The target is the Maintenance of Photosystem II under High light 2 C-terminal domain-containing protein of flowering plants (Mesangiospermae), possibly one domain of it: MGRRSGLASCVLAALAASFSPLAADRPARALVLEEDDDIELLERVKEDRKKRLEKQRIISASGAETGYLQDLIYKLSKVGQAIDKDNLPDASSVLGPSTDAQWVQNINAAFSKFSSSPEERSTVDSFNASLASLFTSVNKLDAGSSKSAFVSSATALEKWIALAGLSGQLKGF

The starting design is a 67-residue minibinder: QEEEKEEKKEEAIELAEKLERRNEEVYIELKKKNDDDDDDDEEEEEEEMIASYIKFARTIIRFARSQ

Predicted complex (target, then binder):
Amino acid sequence: MGRRSGLASCVLAALAASFSPLAADRPARALVLEEDDDIELLERVKEDRKKRLEKQRIISASGAETGYLQDLIYKLSKVGQAIDKDNLPDASSVLGPSTDAQWVQNINAAFSKFSSSPEERSTVDSFNASLASLFTSVNKLDAGSSKSAFVSSATALEKWIALAGLSGQLKGF
Amino acid sequence: QEEEKEEKKEEAIELAEKLERRNEEVYIELKKKNDDDDDDDEEEEEEEMIASYIKFARTIIRFARSQ
Repeated sequence: MGRRSGLASCVLAALAASFSPLAADRPARALVLEEDDDIELLERVKEDRKKRLEKQRIISASGAETGYLQDLIYKLSKVGQAIDKDNLPDASSVLGPSTDAQWVQNINAAFSKFSSSPEERSTVDSFNASLASLFTSVNKLDAGSSKSAFVSSATALEKWIALAGLSGQLKGF
Repeated sequence: QEEEKEEKKEEAIELAEKLERRNEEVYIELKKKNDDDDDDDEEEEEEEMIASYIKFARTIIRFARSQ
């Protein structure tokens, strides 16, 4: 023990040595070594901040994916209403011209994030096939095929939501 | 096969009836909690949203029965 800064610290330094079994908690940080204490503390603060930001980003990304699914449910509700009124141009306006739309890409990101089993992925494939049929039927103004594709899409979506453990987390489902 | 198509139709109806009942229960409970003289715009928006999901479930049922 060659050097001490401040006379008031001498007793604490001796107690810190005798607290070695407690160093696994807080005194180990007080024993943070001598030569780069400020730098080491700064790195710890930066790492803690980075971890908090990453966790917030993950939560935000998960909230975003849940939001994509809620938007899908809203869109299907509007499409169903339009088909029910025999207003296929209005249904087409809600869906857009093709499955290349951003909202379709967004829901598939959510499906990928929340699916964890082959059954869930198979149900997603069924939904996407039915959704493609819905786009085609609606854009062709084919009321019968539109109704059939709508039922298939909604049914596959409900099955997937139940399998993925999202029941009760999405309004309307 | 026609038998498989009929099974899928019945499955769709059963699932949609379950959705309808679930959302009707939510709507009724919402009405009970909000049954007073206060005028709350946020409450009315939630009621309209749940009502739209009841309509959504009924639409599935109607379309499936028409197949």

The site comprises two helical stretches of the target, Gln70 to Asp84 and Lys147 to Lys159, and a loop ending at Phe173. Throughout, residues numbered 70 or above are the target's, and the rest are the binder's. The binder's first helix lays Leu15 and Leu19 against Glu158, while its second presents Tyr53, Phe56, Ile60 and Phe63 to a largely nonpolar surface.

Every structure and binding outcome here comes from computation, not experiment. Each trial modifies the best design so far, called the template.

In trial 1, the affinity of the Leu15Ile/Tyr53Gln variant is predicted to sink below the template's. Ile15 keeps the leucine's contacts and adds Thr155. Tyr53 hydrogen-bonds to Gln70 and lies against Ile73, Lys171 and Gly172, whereas glutamine retains only Gly172. The missing ring plausibly outweighs a new salt bridge from Lys18 to Glu158.

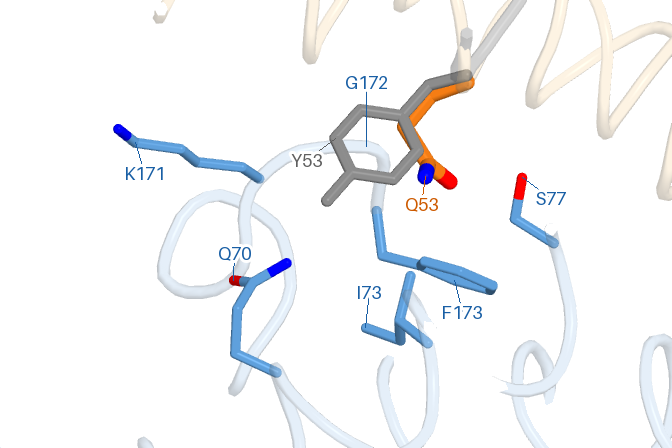
Tyr53Gln near Gln70, Ile73 and Gly172, with the old side chain gray, the new one orange and target residues blue. Throughout, dashed lines are the polar contacts of just the one model drawn; a bond that most other predictions lack is treated as absent in the text.

Trial 2, Leu19Arg/Tyr53Ser, gives a variant expected to associate far less readily than the template. Arg19 preserves the leucine's packing, pairs with Glu158 and hydrogen-bonds to the Phe173 backbone. Ser53 bonds to the Gly172 backbone but gives up Gln70, Ile73 and Lys171. The added polar bonds seem a poor exchange for aromatic surface.

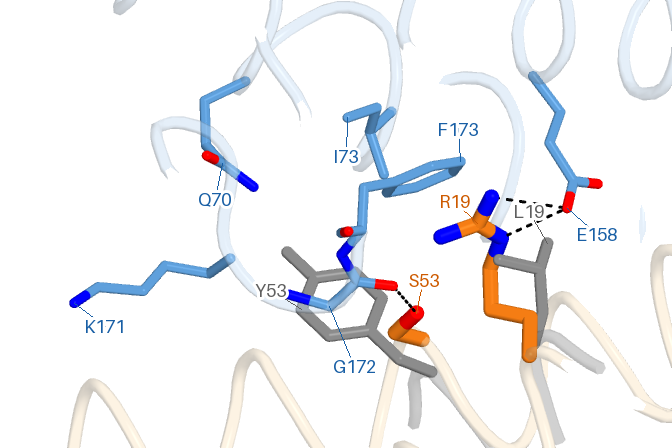
Leu19Arg/Tyr53Ser with target Ile73, Glu158, Gly172 and Phe173.

Compared with the template, the binder carrying Tyr53Gln/Ser66Arg in trial 3 shows a large predicted loss of affinity. It cannot be placed reliably on the target, so its contacts are unknown. Ser66 only grazes Lys147, and an arginine there may add charge repulsion to the cost of removing the tyrosine.

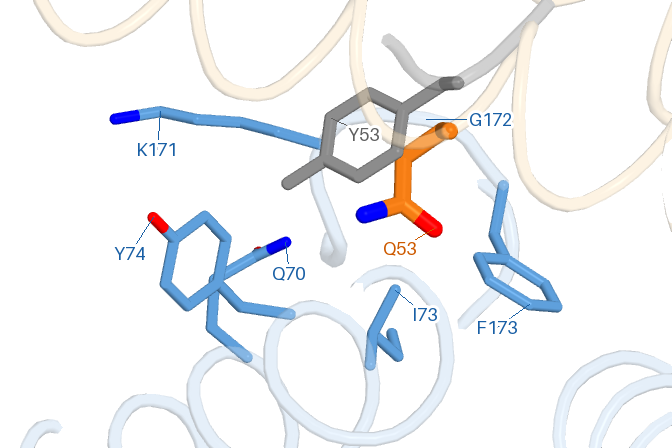
Tyr53Gln with target Gln70, Ile73, Tyr74 and Lys171.

In trial 4, Glu11Tyr/Arg62Tyr is predicted to lose to the template on binding. Two salt bridges disappear, Glu11 with Lys159 and Arg62 with Asp84. Tyr11 rests on Thr155 instead, and Tyr62 finds no lasting partner. Neutral rings apparently serve these charged sites less well, though the two effects cannot be separated.

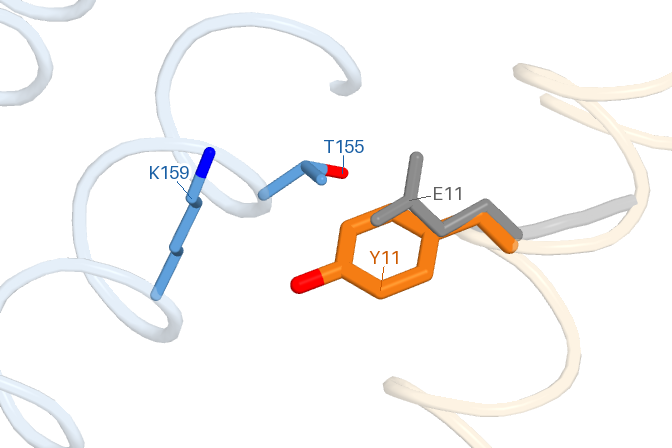
Glu11Tyr with target Thr155 and Lys159.

With Ala64Phe/Gln67Trp, trial 5, computed affinity falls far below the template's. At the binder's C-terminal end, Ala64 meets Val151 and Gln67 meets Ser148. The variant has no dependable bound arrangement, perhaps because the bulky rings cannot fit where the helix approaches the target closely.

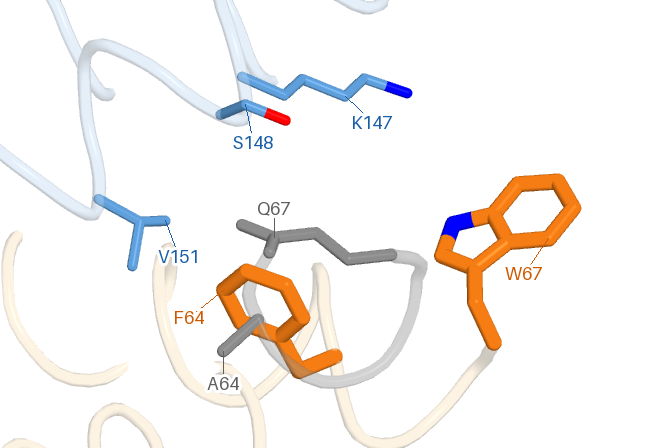
Ala64Phe/Gln67Trp with target Lys147, Ser148 and Val151.

The Tyr53Lys/Phe56Asn variant of trial 6 is modelled as associating much less readily than the template. Phe56 normally nestles among Leu76, Ser77, Phe150 and Phe173, linking all three parts of the site. Polar replacements for both rings probably strip the interface of its hydrophobic centre, and the binder's position becomes uncertain.

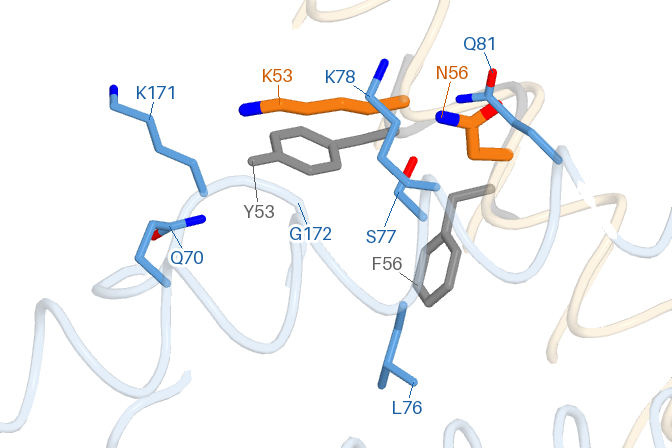
Tyr53Lys/Phe56Asn laid onto the template's pose, with target Gln70, Leu76, Ser77 and Lys171.

In trial 7, Asn23Arg/Arg62Gln brings a steep drop in predicted affinity relative to the template. Asn23 hydrogen-bonds to the Gly172 backbone, a short reach that may not suit arginine, while glutamine at 62 lacks the charge to pair with Asp84. No trustworthy complex emerges to show which matters more.

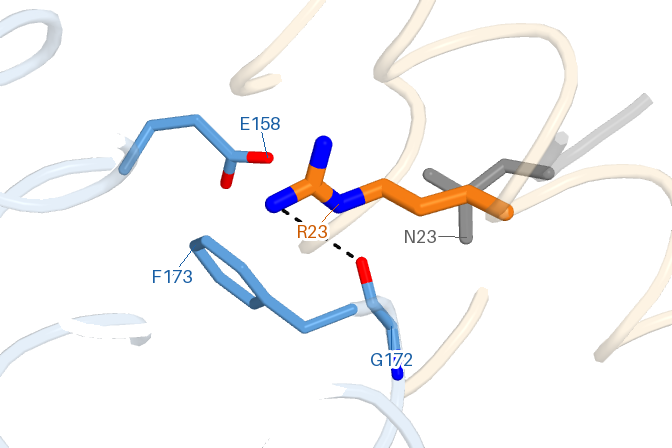
Asn23Arg with target Glu158, Gly172 and Phe173.

Against the template, Glu29Ala/Met49Leu in trial 8 is expected to win on binding. Position 29, in the first helix, has no persistent target contact before or after. In the second helix, Met49 leans on Lys171, whereas Leu49 meets Tyr74. A branched hydrocarbon against an aromatic ring is a plausible gain, although Ala29 may contribute indirectly by favoring helix. Both substitutions enter the template.

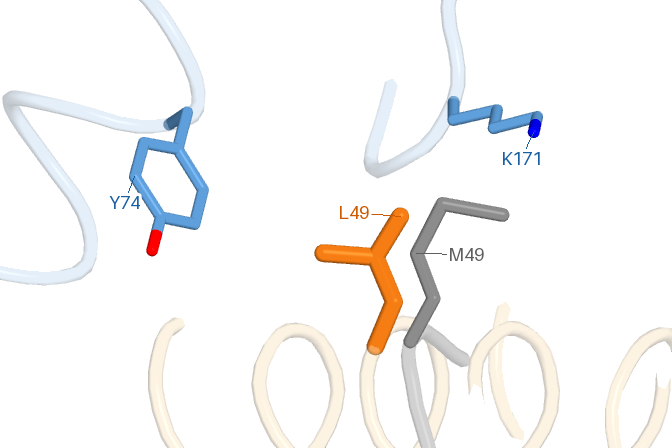
Met49Leu with target Tyr74 and Lys171.

The predicted affinity of Asn23Asp/Tyr53Trp, trial 9, sinks far below that of the new template, in which Tyr53 touches Ile73, Ser77, Lys171 and Gly172 without bonding to Gln70. The variant's placement is unresolved. Tryptophan may be too large for this niche, and aspartate cannot donate a hydrogen bond as asparagine can.

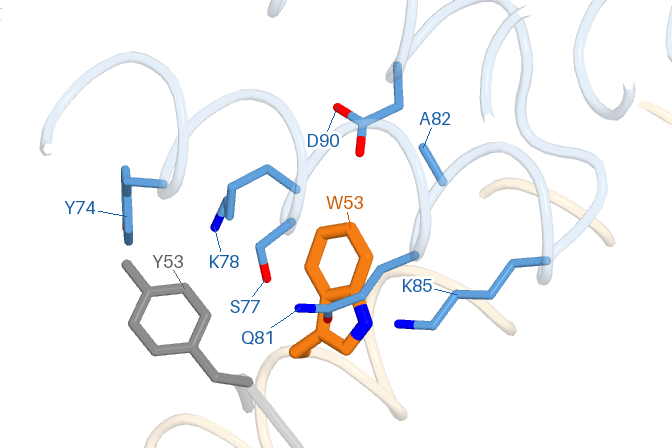
Tyr53Trp laid onto the template's pose, with target Tyr74, Ser77, Lys78 and Gln81.

In trial 10, the Leu15Val/Phe63Tyr variant is predicted to associate far less readily than the template. Tyr63 keeps the phenylalanine's neighbours, Ile83, Asp84, Lys147 and Phe150, and adds hydrogen bonds to Asp84. However, the shorter Val15 loses Lys159, and Ala64 parts from Val151. Lost packing and the cost of desolvating a hydroxyl may contribute, but the contacts hardly explain so large a decline.

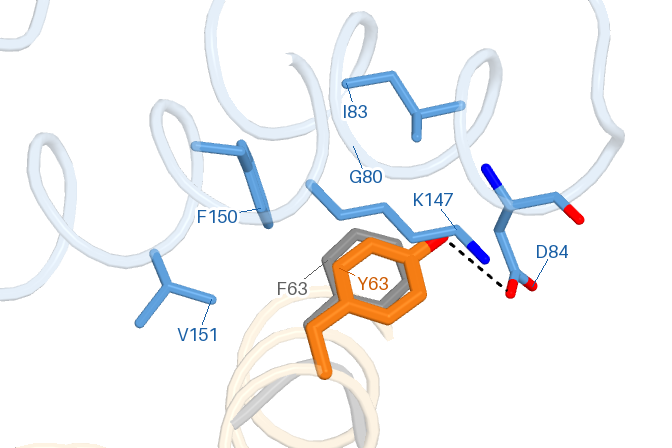
Phe63Tyr, with the old binder laid onto the new pose, beside target Ile83, Asp84, Lys147 and Phe150.

Compared with the template, the binder carrying Arg22Leu/Ser52His in trial 11 shows a loss of computed affinity. Ser52 only brushes Ser77 and Gln81, while histidine hydrogen-bonds to both and reaches Tyr74. Leu22, however, forfeits the arginine's hydrogen bond to the Phe173 backbone, and Ile60 loses its contact with Val151. The hold on the target's terminal residue may be worth more than the histidine supplies.

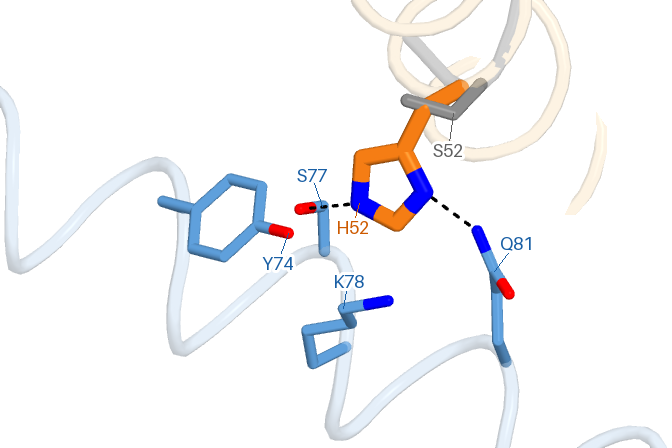
Ser52His, with the old binder laid onto the new pose, beside target Tyr74, Ser77 and Gln81.

In trial 12, Asn23Phe/Tyr53Phe is expected to lose heavily to the template. No bound geometry can be assigned with confidence. Position 53 sheds only a hydroxyl, so suspicion falls on the ring replacing the small amide beside Gly172, but the pairing leaves this unproven.

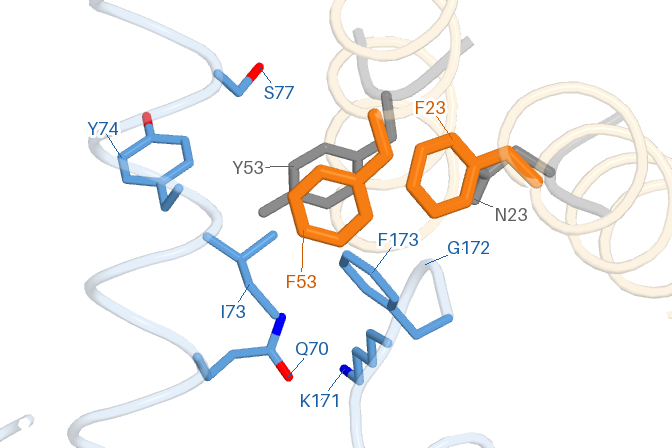
Asn23Phe/Tyr53Phe with target Ile73, Ser77, Lys171 and Gly172.

With Thr59Ile/Phe63Met, trial 13, predicted affinity stays about level with the template's. Ile59 adds Gln81 to the threonine's partners, Gly80 and Asp84, and flexible, nonpolar Met63 touches the same residues as phenylalanine. Elsewhere Ala12 gains Thr155, while Ile60 and Ala64 lose Val151. The changes appear to cancel, and the template is retained.

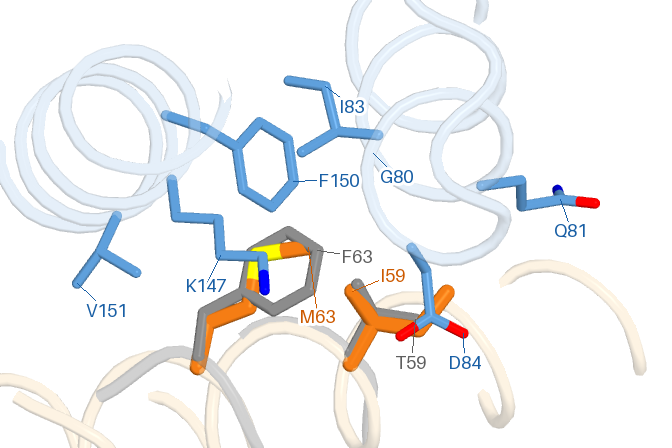
Thr59Ile/Phe63Met with target Gly80, Gln81, Ile83, Asp84 and Phe150.

Trial 14, Lys8Leu/Ser66Glu, yields a variant modelled as associating more readily than the template. Ser66 has no stable partner, but glutamate has the length and charge to form a salt bridge with Lys147. This is the likeliest explanation, since neither residue at position 8 engages the target steadily, though an indirect effect of Leu8 remains possible. Both substitutions are carried forward.

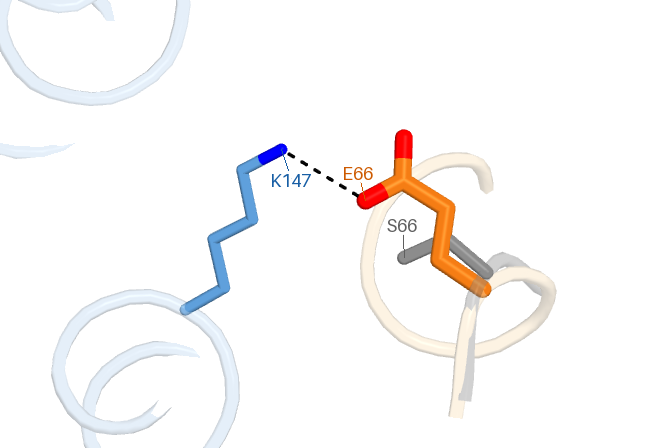
Ser66Glu with target Lys147.

Relative to this template, Asp40Lys/Thr59Ile in trial 15 shows essentially no change in predicted affinity. Position 40, in a binder loop, makes no sustained contact with either charge. Ile59 again reaches Gln81, as now does Lys55, but touching this polar residue seems to add little. Neither substitution is kept.

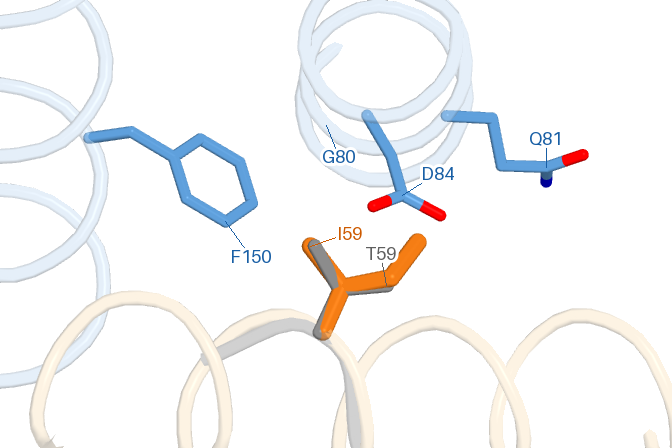
Thr59Ile with target Gly80, Gln81 and Asp84.

Against the template, Asn23Tyr/Tyr53Leu in trial 16 is predicted to lose by a wide margin. Tyr53 by now spans Ile73, Tyr74, Ser77, Lys171 and Gly172, a surface leucine probably cannot cover, and a tyrosine at 23 may crowd Gly172. The variant's own contacts cannot be established.

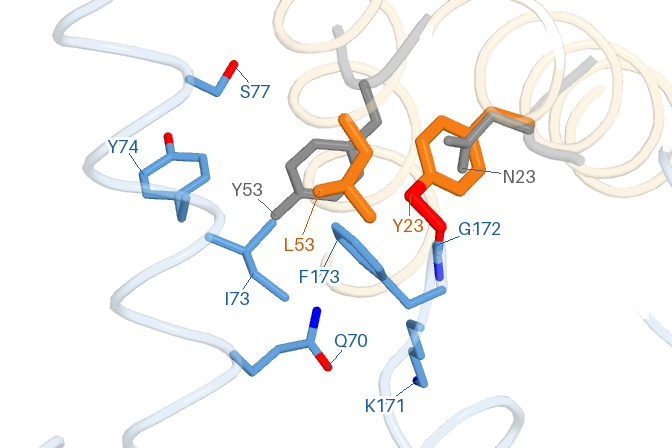
Asn23Tyr/Tyr53Leu with target Ile73, Tyr74, Lys171 and Gly172.

In trial 17, the computed affinity of Ala16Ile/Phe56Gly drops far below the template's, with no reliable mode of docking. Glycine removes the ring that sits against Leu76, Phe150 and Phe173, and it tends to destabilize helices. Ala16 just skims Glu158, so the larger isoleucine could also interfere.

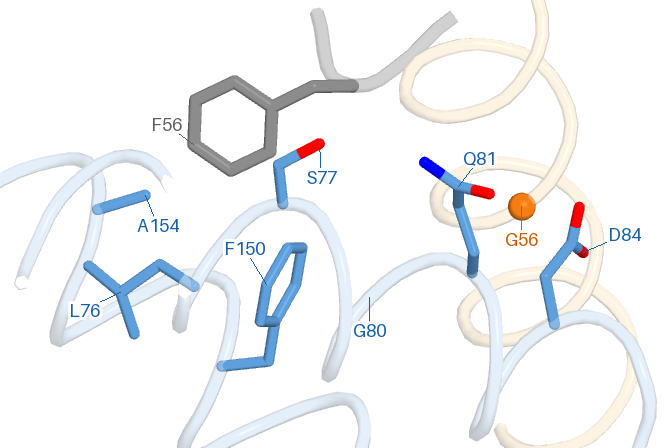
Phe56Gly laid onto the template's pose, with target Leu76, Ser77, Phe150 and Ala154.

The best design overall, predicted to bind better than the start through a confidently modelled interface, carries Lys8Leu/Glu29Ala/Met49Leu/Ser66Glu: QEEEKEELKEEAIELAEKLERRNEEVYIALKKKNDDDDDDDEEEEEEELIASYIKFARTIIRFAREQ

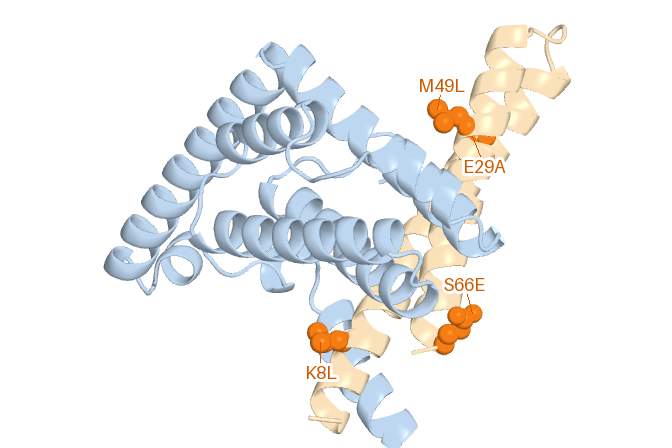
The final complex, with the target pale blue, the binder pale orange and the Lys8Leu/Glu29Ala/Met49Leu/Ser66Glu side chains as orange spheres.

The predictions favor a binder whose second helix presents a mostly hydrophobic face: leucine at 49 against Tyr74, tyrosine at 53 between Ile73 and the terminal loop, phenylalanine at 56 among Leu76, Phe150 and Phe173, and Ile60 with a small Ala64 over Val151. Position 63 appears to accept phenylalanine or methionine, and 59 threonine or isoleucine. On the first helix, Leu15 and Leu19 extend the packing across Glu158. Around this core, the favored design hydrogen-bonds to the loop backbone through Arg22 and Asn23, and matches charges through Glu11 with Lys159, Arg62 with Asp84 and Glu66 with Lys147.

The predictions disfavor replacing Asn23, Tyr53 or Phe56, removing the salt bridges, or putting large rings at 64 and 67. Extra hydrogen bonds do not rescue variants that surrender established contacts. Because all substitutions come in pairs, each preference for a single position remains an inference.